The target was a bacterial S-adenosylmethionine decarboxylase proenzyme, the precursor of an enzyme of polyamine synthesis.

Target sequence: MPTLGKHIIVELSGCSEEEINDISKVEDLMNQAAKKANANIIKSVFHKFSPMGVSGVVVISESHLSIHTWPELGYAAIDVYTCGSTTKPFKACYFLAQKFKAKKIKATYIIRGIEKKSKNNNYNFYTHKIKMVEGNVNTLKILPTLVKKIPLNNHKNNNHKSNILLLAGEK

Starting binder, a 115-residue nanobody: EVQLVESGGGLVQAGESLRLSCAASGSIASARYAGWYRQPPGKQREGVAAILRSGYTDYAESVKGRFAISKANAKNTVYLQMNSLRPEDTAVYYCKVQEGLVEYWGQGTQVTVSS

Folding the sequences together gives this model.
Amino acid sequence: MPTLGKHIIVELSGCSEEEINDISKVEDLMNQAAKKANANIIKSVFHKFSPMGVSGVVVISESHLSIHTWPELGYAAIDVYTCGSTTKPFKACYFLAQKFKAKKIKATYIIRGIEKKSKNNNYNFYTHKIKMVEGNVNTLKILPTLVKKIPLNNHKNNNHKSNILLLAGEK
Amino acid sequence: EVQLVESGGGLVQAGESLRLSCAASGSIASARYAGWYRQPPGKQREGVAAILRSGYTDYAESVKGRFAISKANAKNTVYLQMNSLRPEDTAVYYCKVQEGLVEYWGQGTQVTVSS
């Protein structure tokens, strides 16, 4: 059964304060990340908070990317939501982690819009959390284009034993 | 638990300078954020300047180049040097310190800039 979307929720820690506080850099990098995800950009909207912080959205034909930064914490919260089979949302996540000079990444991969037929021939839409990945960005040798699929049998949120290498498809 | 008391406000002429002080009741050396906000008459509170534990600073565009934030950890004090003051800088100025996710605010000090 096809799914409607791939959603990656990303926590970037230890980011460069300057890189995540500059609205022009953040907007440019978010647009580049959408292109790395093989997505078609429609428009973007970004706001600089005074004195610090950036929030923004890149609208794509395949859904969206979003960000909010806390330079005072070295932290960026990112959403990468894409539909279709040709998008590569992990490439966007890896690209942003590198460009913001994050030291750590946590990524939660969620499948959304899983359509299931009930016994009455009715259809419902479900979500399924596949994986949480955690790692040190600077020590990872990751190929973000090669992501191994994880079986759809995890029903708990576990923040343990995840590896950015699996998201990138290395080993 | 940190209490913040602002001082150094007052009435000045356009083009003059003021230095605001924010005295903290406890150590601010571990604070990740210290900043100044202001509320102009009849307007919403707005961010003016911030300094992070690393020493990184940023400013509202309207004050960049005229205002300078600093802190003295040994004195548990945050400063705002305000140069080339303009009538539109008239506001109540508030100090904020953030420790982890906990925010502390001062009571504010009035700054009035006459033309």
């Amino acid at each position: 059964m096809p799914t409607l979307g791939k959603h990656i929720i990303v926590e970037l820690s230890g980011c460069s304060e300057e890189e995540i506080n500059d609205i022009s850099k953040v907007e440019d990098l978010m647009n580049q990340a959408a292109k790395k995800a093989n997505a078609n950009i429609i428009k973007s909207v970004f706001h600089k908070f005074s004195p610090m912080g950036v929030s923004g959205v890149v609208v794509i034909s395949e859904s969206h990317l979003s960000i909010h930064t806390w330079p005072e914490l070295g932290y960026a919260a990112i959403d990468v939501y894409t539909c279709g089979s040709t998008t590569k949302p992990f490439k966007a996540c890896y690209f942003l982690a590198q460009k913001f000079k994050a030291k750590k990444i946590k990524a939660t991969y969620i499948i959304r819009g899983i359509e299931k037929k009930s016994k009455n021939n009715n259809y419902n839409f479900y979500t399924h959390k596949i994986k949480m990945v955690e790692g040190n960005v600077n020590t990872l040798k990751i190929l973000p284009t090669l992501v191994k699929k994880i079986p759809l049998n995890n029903h708990k949120n576990n923040n343990h034993k995840s590896n950015i290498l699996l998201l990138a498809g290395e080993k | 638990e940190v209490q913040l008391v602002e001082s150094g406000g007052g009435l000045v002429q356009a083009g003059e300078s003021l230095r605001l002080s924010c005295a903290a009741s406890g150590s601010i050396a571990s604070a990740r954020y210290a900043g100044w906000y202001r509320q102009p008459p009849g307007k919403q509170r707005e961010g003016v300047a911030a300094i992070l534990r690393s020493g990184y600073t940023d400013y509202a565009e309207s004050v960049k180049g005229r205002f300078a934030i600093s802190k003295a950890n040994a004195k548990n004090t945050v400063y705002l040097q305000m140069n080339s003051l303009r009538p539109e800088d008239t506001a109540v100025y508030y100090c904020k310190v953030q420790e982890g996710l906990v925010e502390y605010w001062g009571q504010g000090t009035q700054v009035t800039v006459s033309s």

The site comprised target Glu17, Glu18, Asn21, Pro71, Glu72 and Leu73 in helices, Lys48 in a strand, and Ser50, Pro51 and Met52 in a loop. The nanobody initially met this partly acidic, partly hydrophobic surface mainly through CDR2, its second complementarity-determining region. Residues are numbered sequentially along each chain, without an antibody numbering scheme. All structures and effects on binding were computed rather than measured, and are best read as plausible estimates.

## Mutant 1: Q98L

Binder Gln98, in CDR3, only grazed target Glu72. When Q98L was introduced, the complex was predicted to be tighter, and the mutation was carried forward. Leu98 made marginal contact with target Glu72 and Leu73, while binder Arg32 now rested against Leu73. A nonpolar side chain may have suited this hydrophobic edge better, perhaps partly by repositioning its neighbours.

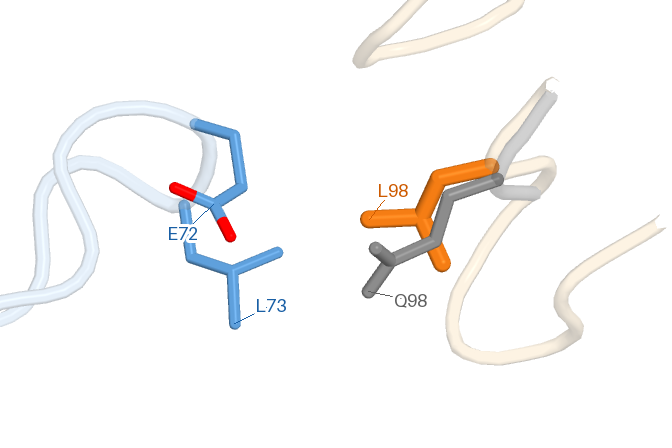
Q98L beside target Glu72 and Leu73, with the old side chain in gray, the new one in orange and target residues in blue. The close-ups each come from a single predicted structure, whose polar contacts are dashed; the text counts only contacts that most of the models share.

## Mutant 2: R32Y/L52I/L98I

Binder Arg32 in CDR1 lay against target Leu73, binder Leu52 in CDR2 against target Glu17, Met52 and Glu72, and binder Leu98 near target Glu72 and Leu73. The R32Y/L52I/L98I variant was predicted to be a far weaker binder than the best design so far. Tyr32 reached Glu72 and Leu73, and Ile52 kept the same partners, but Ile98 had no stable contact. Binder Leu101 also lost target Leu73, although binder Asp58 gained target Pro51. Poorer CDR3 packing may have contributed, but no single mutation could be blamed.

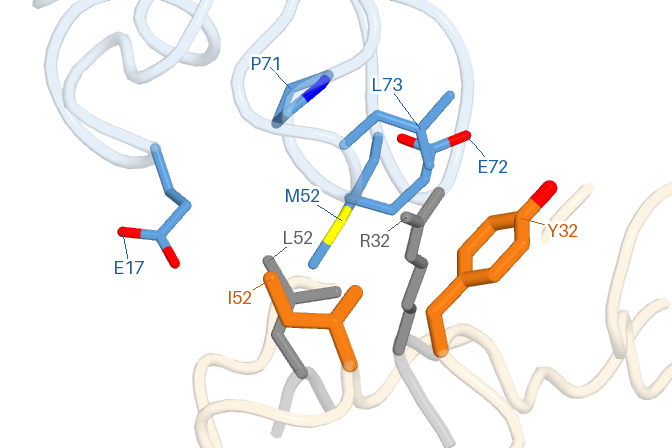
L52I and R32Y with target Glu17, Met52, Pro71, Glu72 and Leu73.

## Mutant 3: S30D

Binder Ser30, in CDR1, had no lasting contact with the target. The S30D change left the predicted affinity about the same and was not adopted. Asp30 also stayed clear of the target, which probably explained why the added charge mattered little.

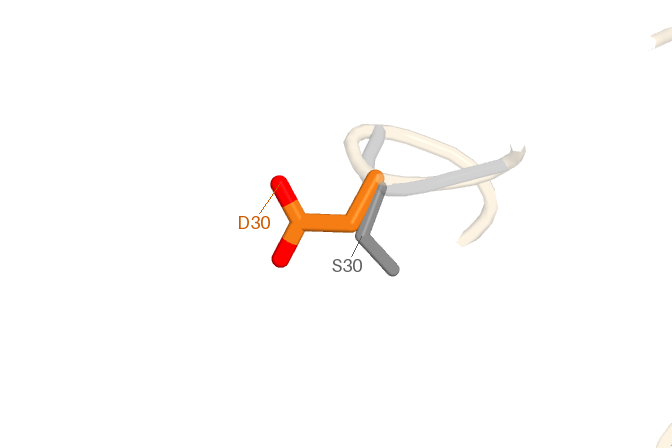
S30D, with no target residue close enough to be drawn.

## Mutant 4: S54A

Binder Ser54, in CDR2, formed a hydrogen bond to target Glu17. With S54A, the modelled complex was weaker, and serine was retained. Ala54 merely brushed Glu17. Since alanine lacks the hydroxyl of serine, the lost hydrogen bond was the likely cause.

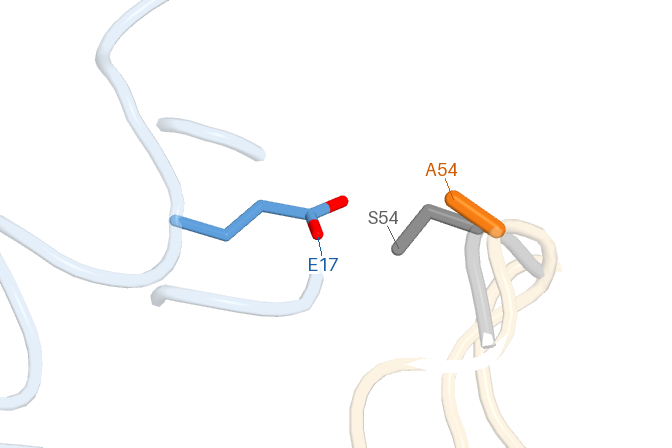
S54A beside target Glu17.

## Mutant 5: Y33A

Binder Tyr33, in CDR1, rested against target Glu72. The Y33A variant was about equal to the best design so far in predicted binding and was not kept. Ala33 scarcely reached Glu72, but binder Leu98 now packed against that residue. Either the aromatic ring contributed little, or the leucine compensated for its removal.

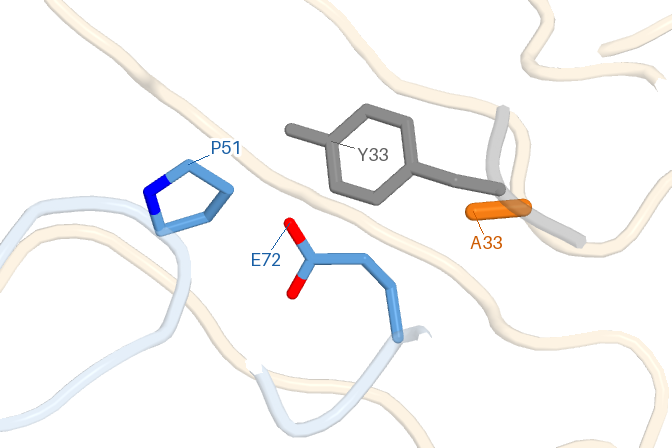
Y33A with target Pro51 and Glu72.

## Mutant 6: L52P

Binder Leu52 sat among target Glu17, Met52 and Glu72, linking three segments of the site. The L52P change sharply decreased predicted affinity and was discarded. The mutant could not be placed reliably on the target, so its contacts were unknown. Proline may have both removed central packing and distorted the CDR2 backbone.

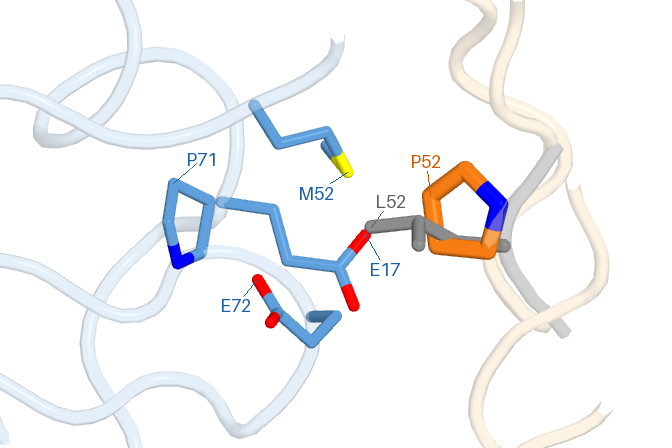
L52P with target Glu17, Met52, Pro71 and Glu72.

## Mutant 7: S30D/R32K/D58S

Binder Ser30 lay outside the interface, and binder Arg32 touched target Leu73. Binder Asp58, in CDR2, hydrogen-bonded to target Asn21, formed a salt bridge with Lys48 and lay against Met52. When S30D/R32K/D58S was introduced, the computed complex was tighter, and all three mutations joined Q98L in the best design so far.

Ser58 gave up the salt bridge but kept the Asn21 and Met52 contacts and added a hydrogen bond to the backbone of target Pro51. Asp30 remained free, Lys32 skimmed target Glu72 and Leu73, and binder Tyr33 gained a contact with target Met52 as binder Ala50 lost one. A small hydroxyl side chain fitting against the target loop was a plausible explanation, although D58S was not tested alone.

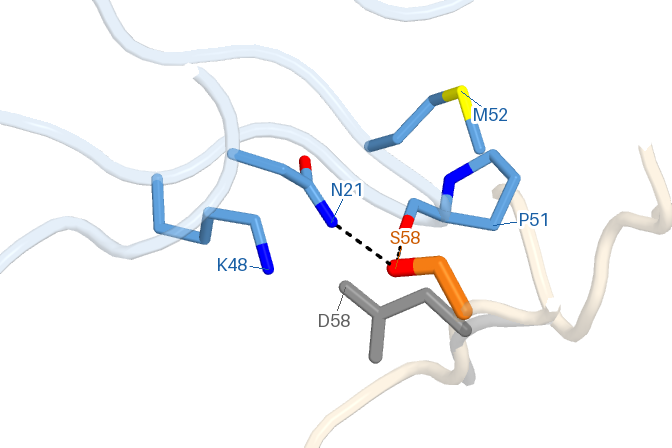
D58S with target Asn21, Lys48, Pro51 and Met52.

## Mutant 8: A50K/Y56V/Y59I

In the binder's CDR2, Ala50 packed against target Pro51, which binder Tyr59 touched only lightly. Binder Tyr56 covered target Glu17, Glu18, Asn21 and Met52 and hydrogen-bonded to Asn21. The A50K/Y56V/Y59I variant was predicted to bind far more weakly than the best design so far and was dropped. No dependable arrangement of the complex emerged. Crowding by the long lysine and loss of the broad Tyr56 ring were both possible causes, but the effects could not be separated.

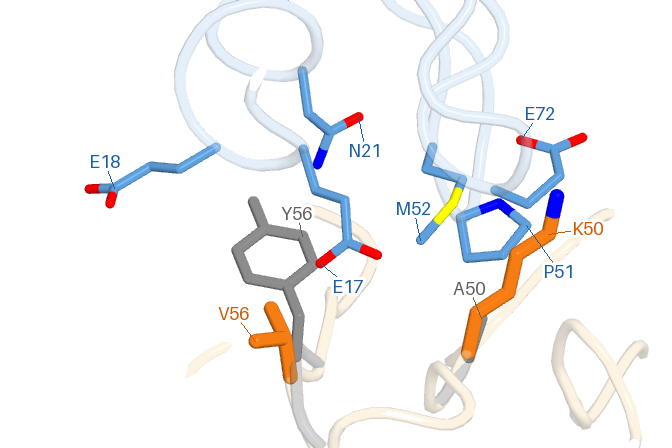
Y56V and A50K laid onto the earlier design's pose, with target Glu17, Glu18, Asn21, Pro51, Met52 and Glu72.

## Mutant 9: S58R

Binder Ser58 hydrogen-bonded to target Asn21 and the Pro51 backbone while touching Met52. The S58R change greatly decreased the expected affinity, and serine stayed. The binding geometry became uncertain. Arginine was probably too long for this space, and its charge may have been unwelcome near target Lys48.

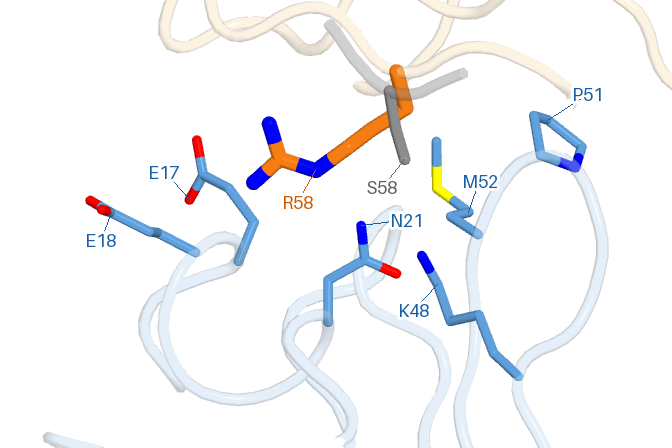
S58R with target Glu17, Glu18, Asn21, Lys48, Pro51 and Met52.

## Mutant 10: S58M

The same binder serine, bridging target Asn21 and Pro51, was next replaced by methionine. With S58M, the complex was predicted to be far weaker, and the mutant was set aside. Again, no trustworthy placement was found. Because methionine is uncharged, repulsion could not explain both results; excess length and loss of the serine hydrogen bonds were the likelier shared causes.

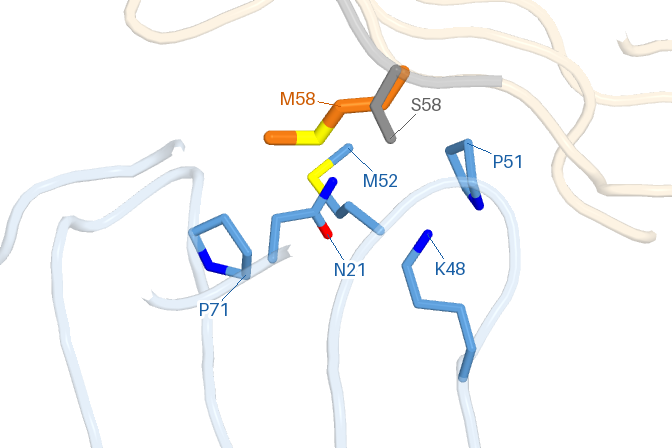
S58M with target Asn21, Lys48, Pro51, Met52 and Pro71.

## Mutant 11: L52F/Y56R/L101G

Binder Leu52 and Tyr56 together covered target Glu17, Glu18, Asn21, Met52 and Glu72, while binder Leu101 in CDR3 met target Leu73. The L52F/Y56R/L101G variant was modelled as a far weaker binder than the best design so far and was not retained.

Phe52 added target Pro71 to its partners, and Arg56 formed a salt bridge with Glu18 but lost the tyrosine's other contacts. Gly101 no longer held Leu73. A backbone hydrogen bond from binder Gly47 to target Ser50 also disappeared, as did the packing of binder Ser58 against target Met52. The new contacts apparently could not offset these scattered losses.

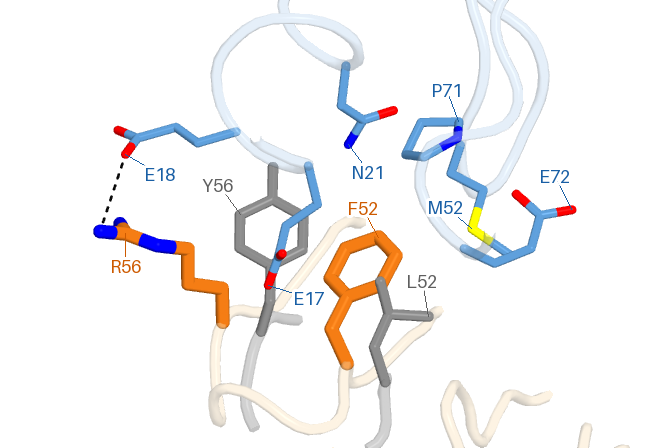
L52F and Y56R with target Glu17, Glu18, Asn21, Met52, Pro71 and Glu72.

## Mutant 12: Y33M

By this stage, binder Tyr33 lay against both Met52 and Glu72 of the target. The Y33M change increased predicted affinity and was carried forward. Met33 kept only the Glu72 contact, and the bond between binder Gly47 and target Ser50 was lost, so the contacts did not explain the gain. Given that alanine had been tolerated earlier, the ring seemed dispensable, and a flexible side chain may simply have fitted more easily.

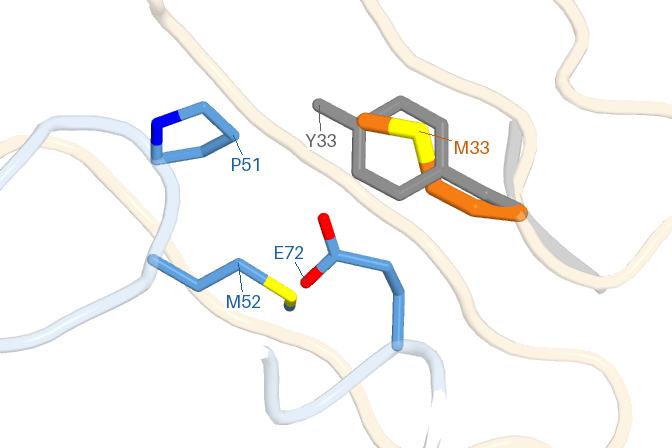
Y33M with target Pro51, Met52 and Glu72.

## Mutant 13: R53K

Binder Arg53 belonged to CDR2 but made no persistent contact with the target. When R53K was introduced, the modelled complex was about as tight as before, and arginine was kept. Lys53 likewise found no partner, consistent with a conservative exchange outside the interface.

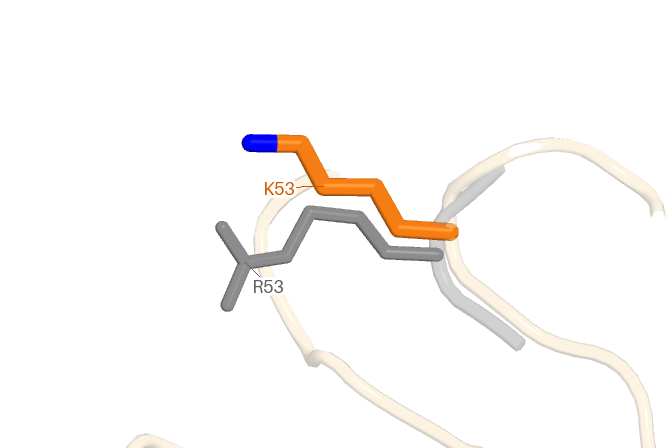
R53K, with no target residue near enough to be shown.

## Mutant 14: Y56P

Binder Tyr56 lay across target Glu17, Glu18 and Met52 and hydrogen-bonded to Asn21. The Y56P variant was predicted to be a much weaker binder than the best design so far and was rejected. Pro56 retained only a glancing contact with Glu18. Loss of the ring's packing and the hydrogen bond probably accounted for this, perhaps compounded by backbone strain.

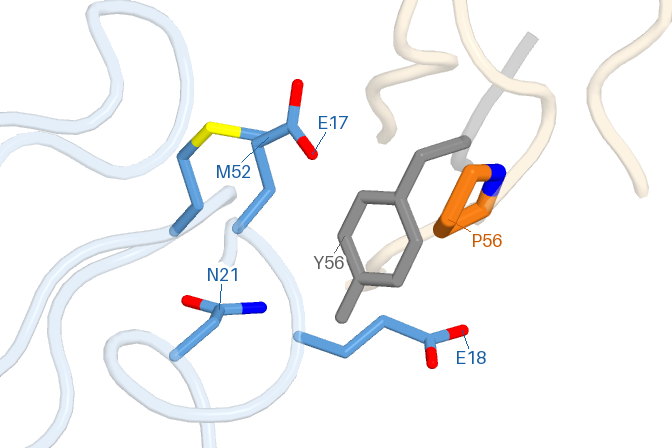
Y56P with target Glu17, Glu18, Asn21 and Met52.

## Mutant 15: L52I/S58N/L98N

Binder Leu52 contacted target Glu17, Met52 and Glu72; binder Ser58 engaged target Asn21, Pro51 and Met52; and binder Leu98 bordered target Glu72 and Leu73. The L52I/S58N/L98N change greatly decreased computed affinity and was not adopted. The complex was too uncertain for contacts to be assigned. L52I had now appeared in two unfavorable combinations, but never alone, and added bulk at position 58 or renewed polarity at 98 could equally have been responsible.

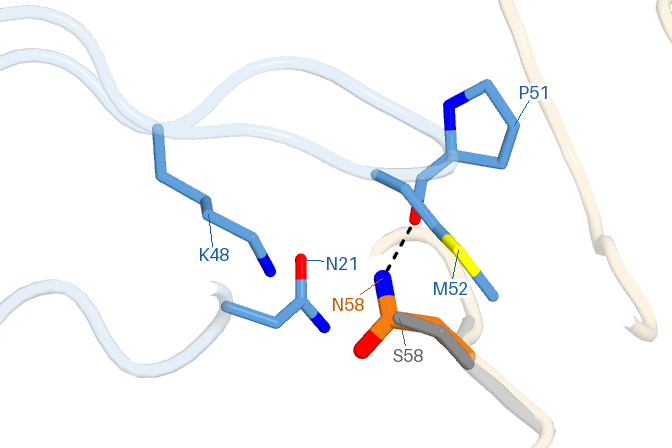
S58N with target Asn21, Lys48, Pro51 and Met52.

## Mutant 16: Y56N

Binder Tyr56, which spanned target Glu17, Glu18, Asn21 and Met52, was exchanged for asparagine. With Y56N, the predicted complex was weaker, and tyrosine was retained. Asn56 formed a hydrogen bond to Glu17 but lost the packing and the bond to Asn21. A small polar group seemed an inadequate substitute for the aromatic surface.

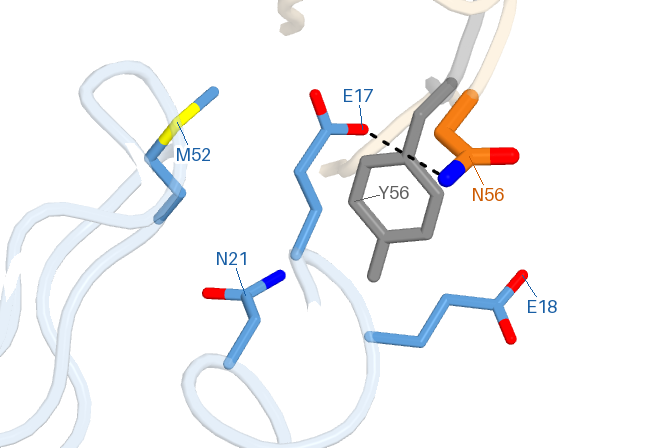
Y56N with target Glu17, Glu18, Asn21 and Met52.

## The final design and the preferences of the site

The best design overall was mutant 12, which carried S30D/R32K/Y33M/D58S/Q98L. It was predicted to bind far better than the starting nanobody, and its interface was modelled with confidence.

Final sequence: EVQLVESGGGLVQAGESLRLSCAASGSIADAKMAGWYRQPPGKQREGVAAILRSGYTSYAESVKGRFAISKANAKNTVYLQMNSLRPEDTAVYYCKVLEGLVEYWGQGTQVTVSS

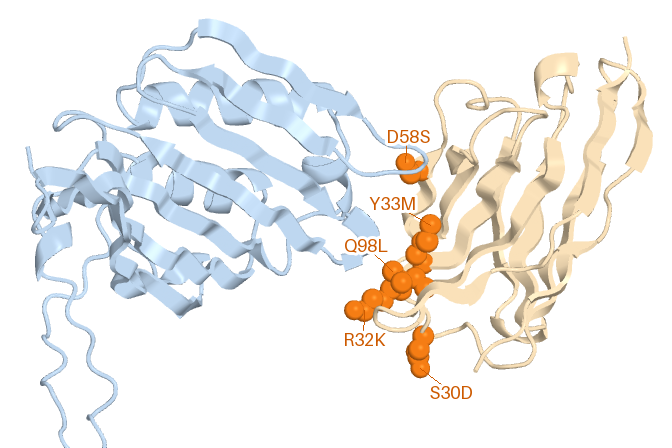
The whole final complex, with the target in pale blue, the binder in pale orange and side chains that differ from the start as orange spheres.

The predictions favored an interface built on the binder's CDR2. They preferred leucine at position 52 against target Glu17, Met52 and Glu72, a serine hydroxyl at 54 for target Glu17, and tyrosine at 56 for broad packing and a hydrogen bond to target Asn21. Binder position 58 suited a small polar residue, with serine reaching both target Asn21 and the Pro51 backbone.

Around this core, the predictions favored flexible methionine at binder position 33 and nonpolar leucine at 98. Binder Tyr37 and Ala50 supported target Pro51, and binder Lys32 and Leu101 met target Leu73, although none of these was varied alone. Binder positions 30 and 53 were indifferent to the single changes tried.

The changes to avoid, according to the predictions, were proline at binder position 52 or 56, long side chains at 58, and removal of the Ser54 hydroxyl or Tyr56 ring. Despite the site's glutamates, no mutant with added positive charge improved predicted binding; close packing and well-placed hydrogen bonds appeared to matter more.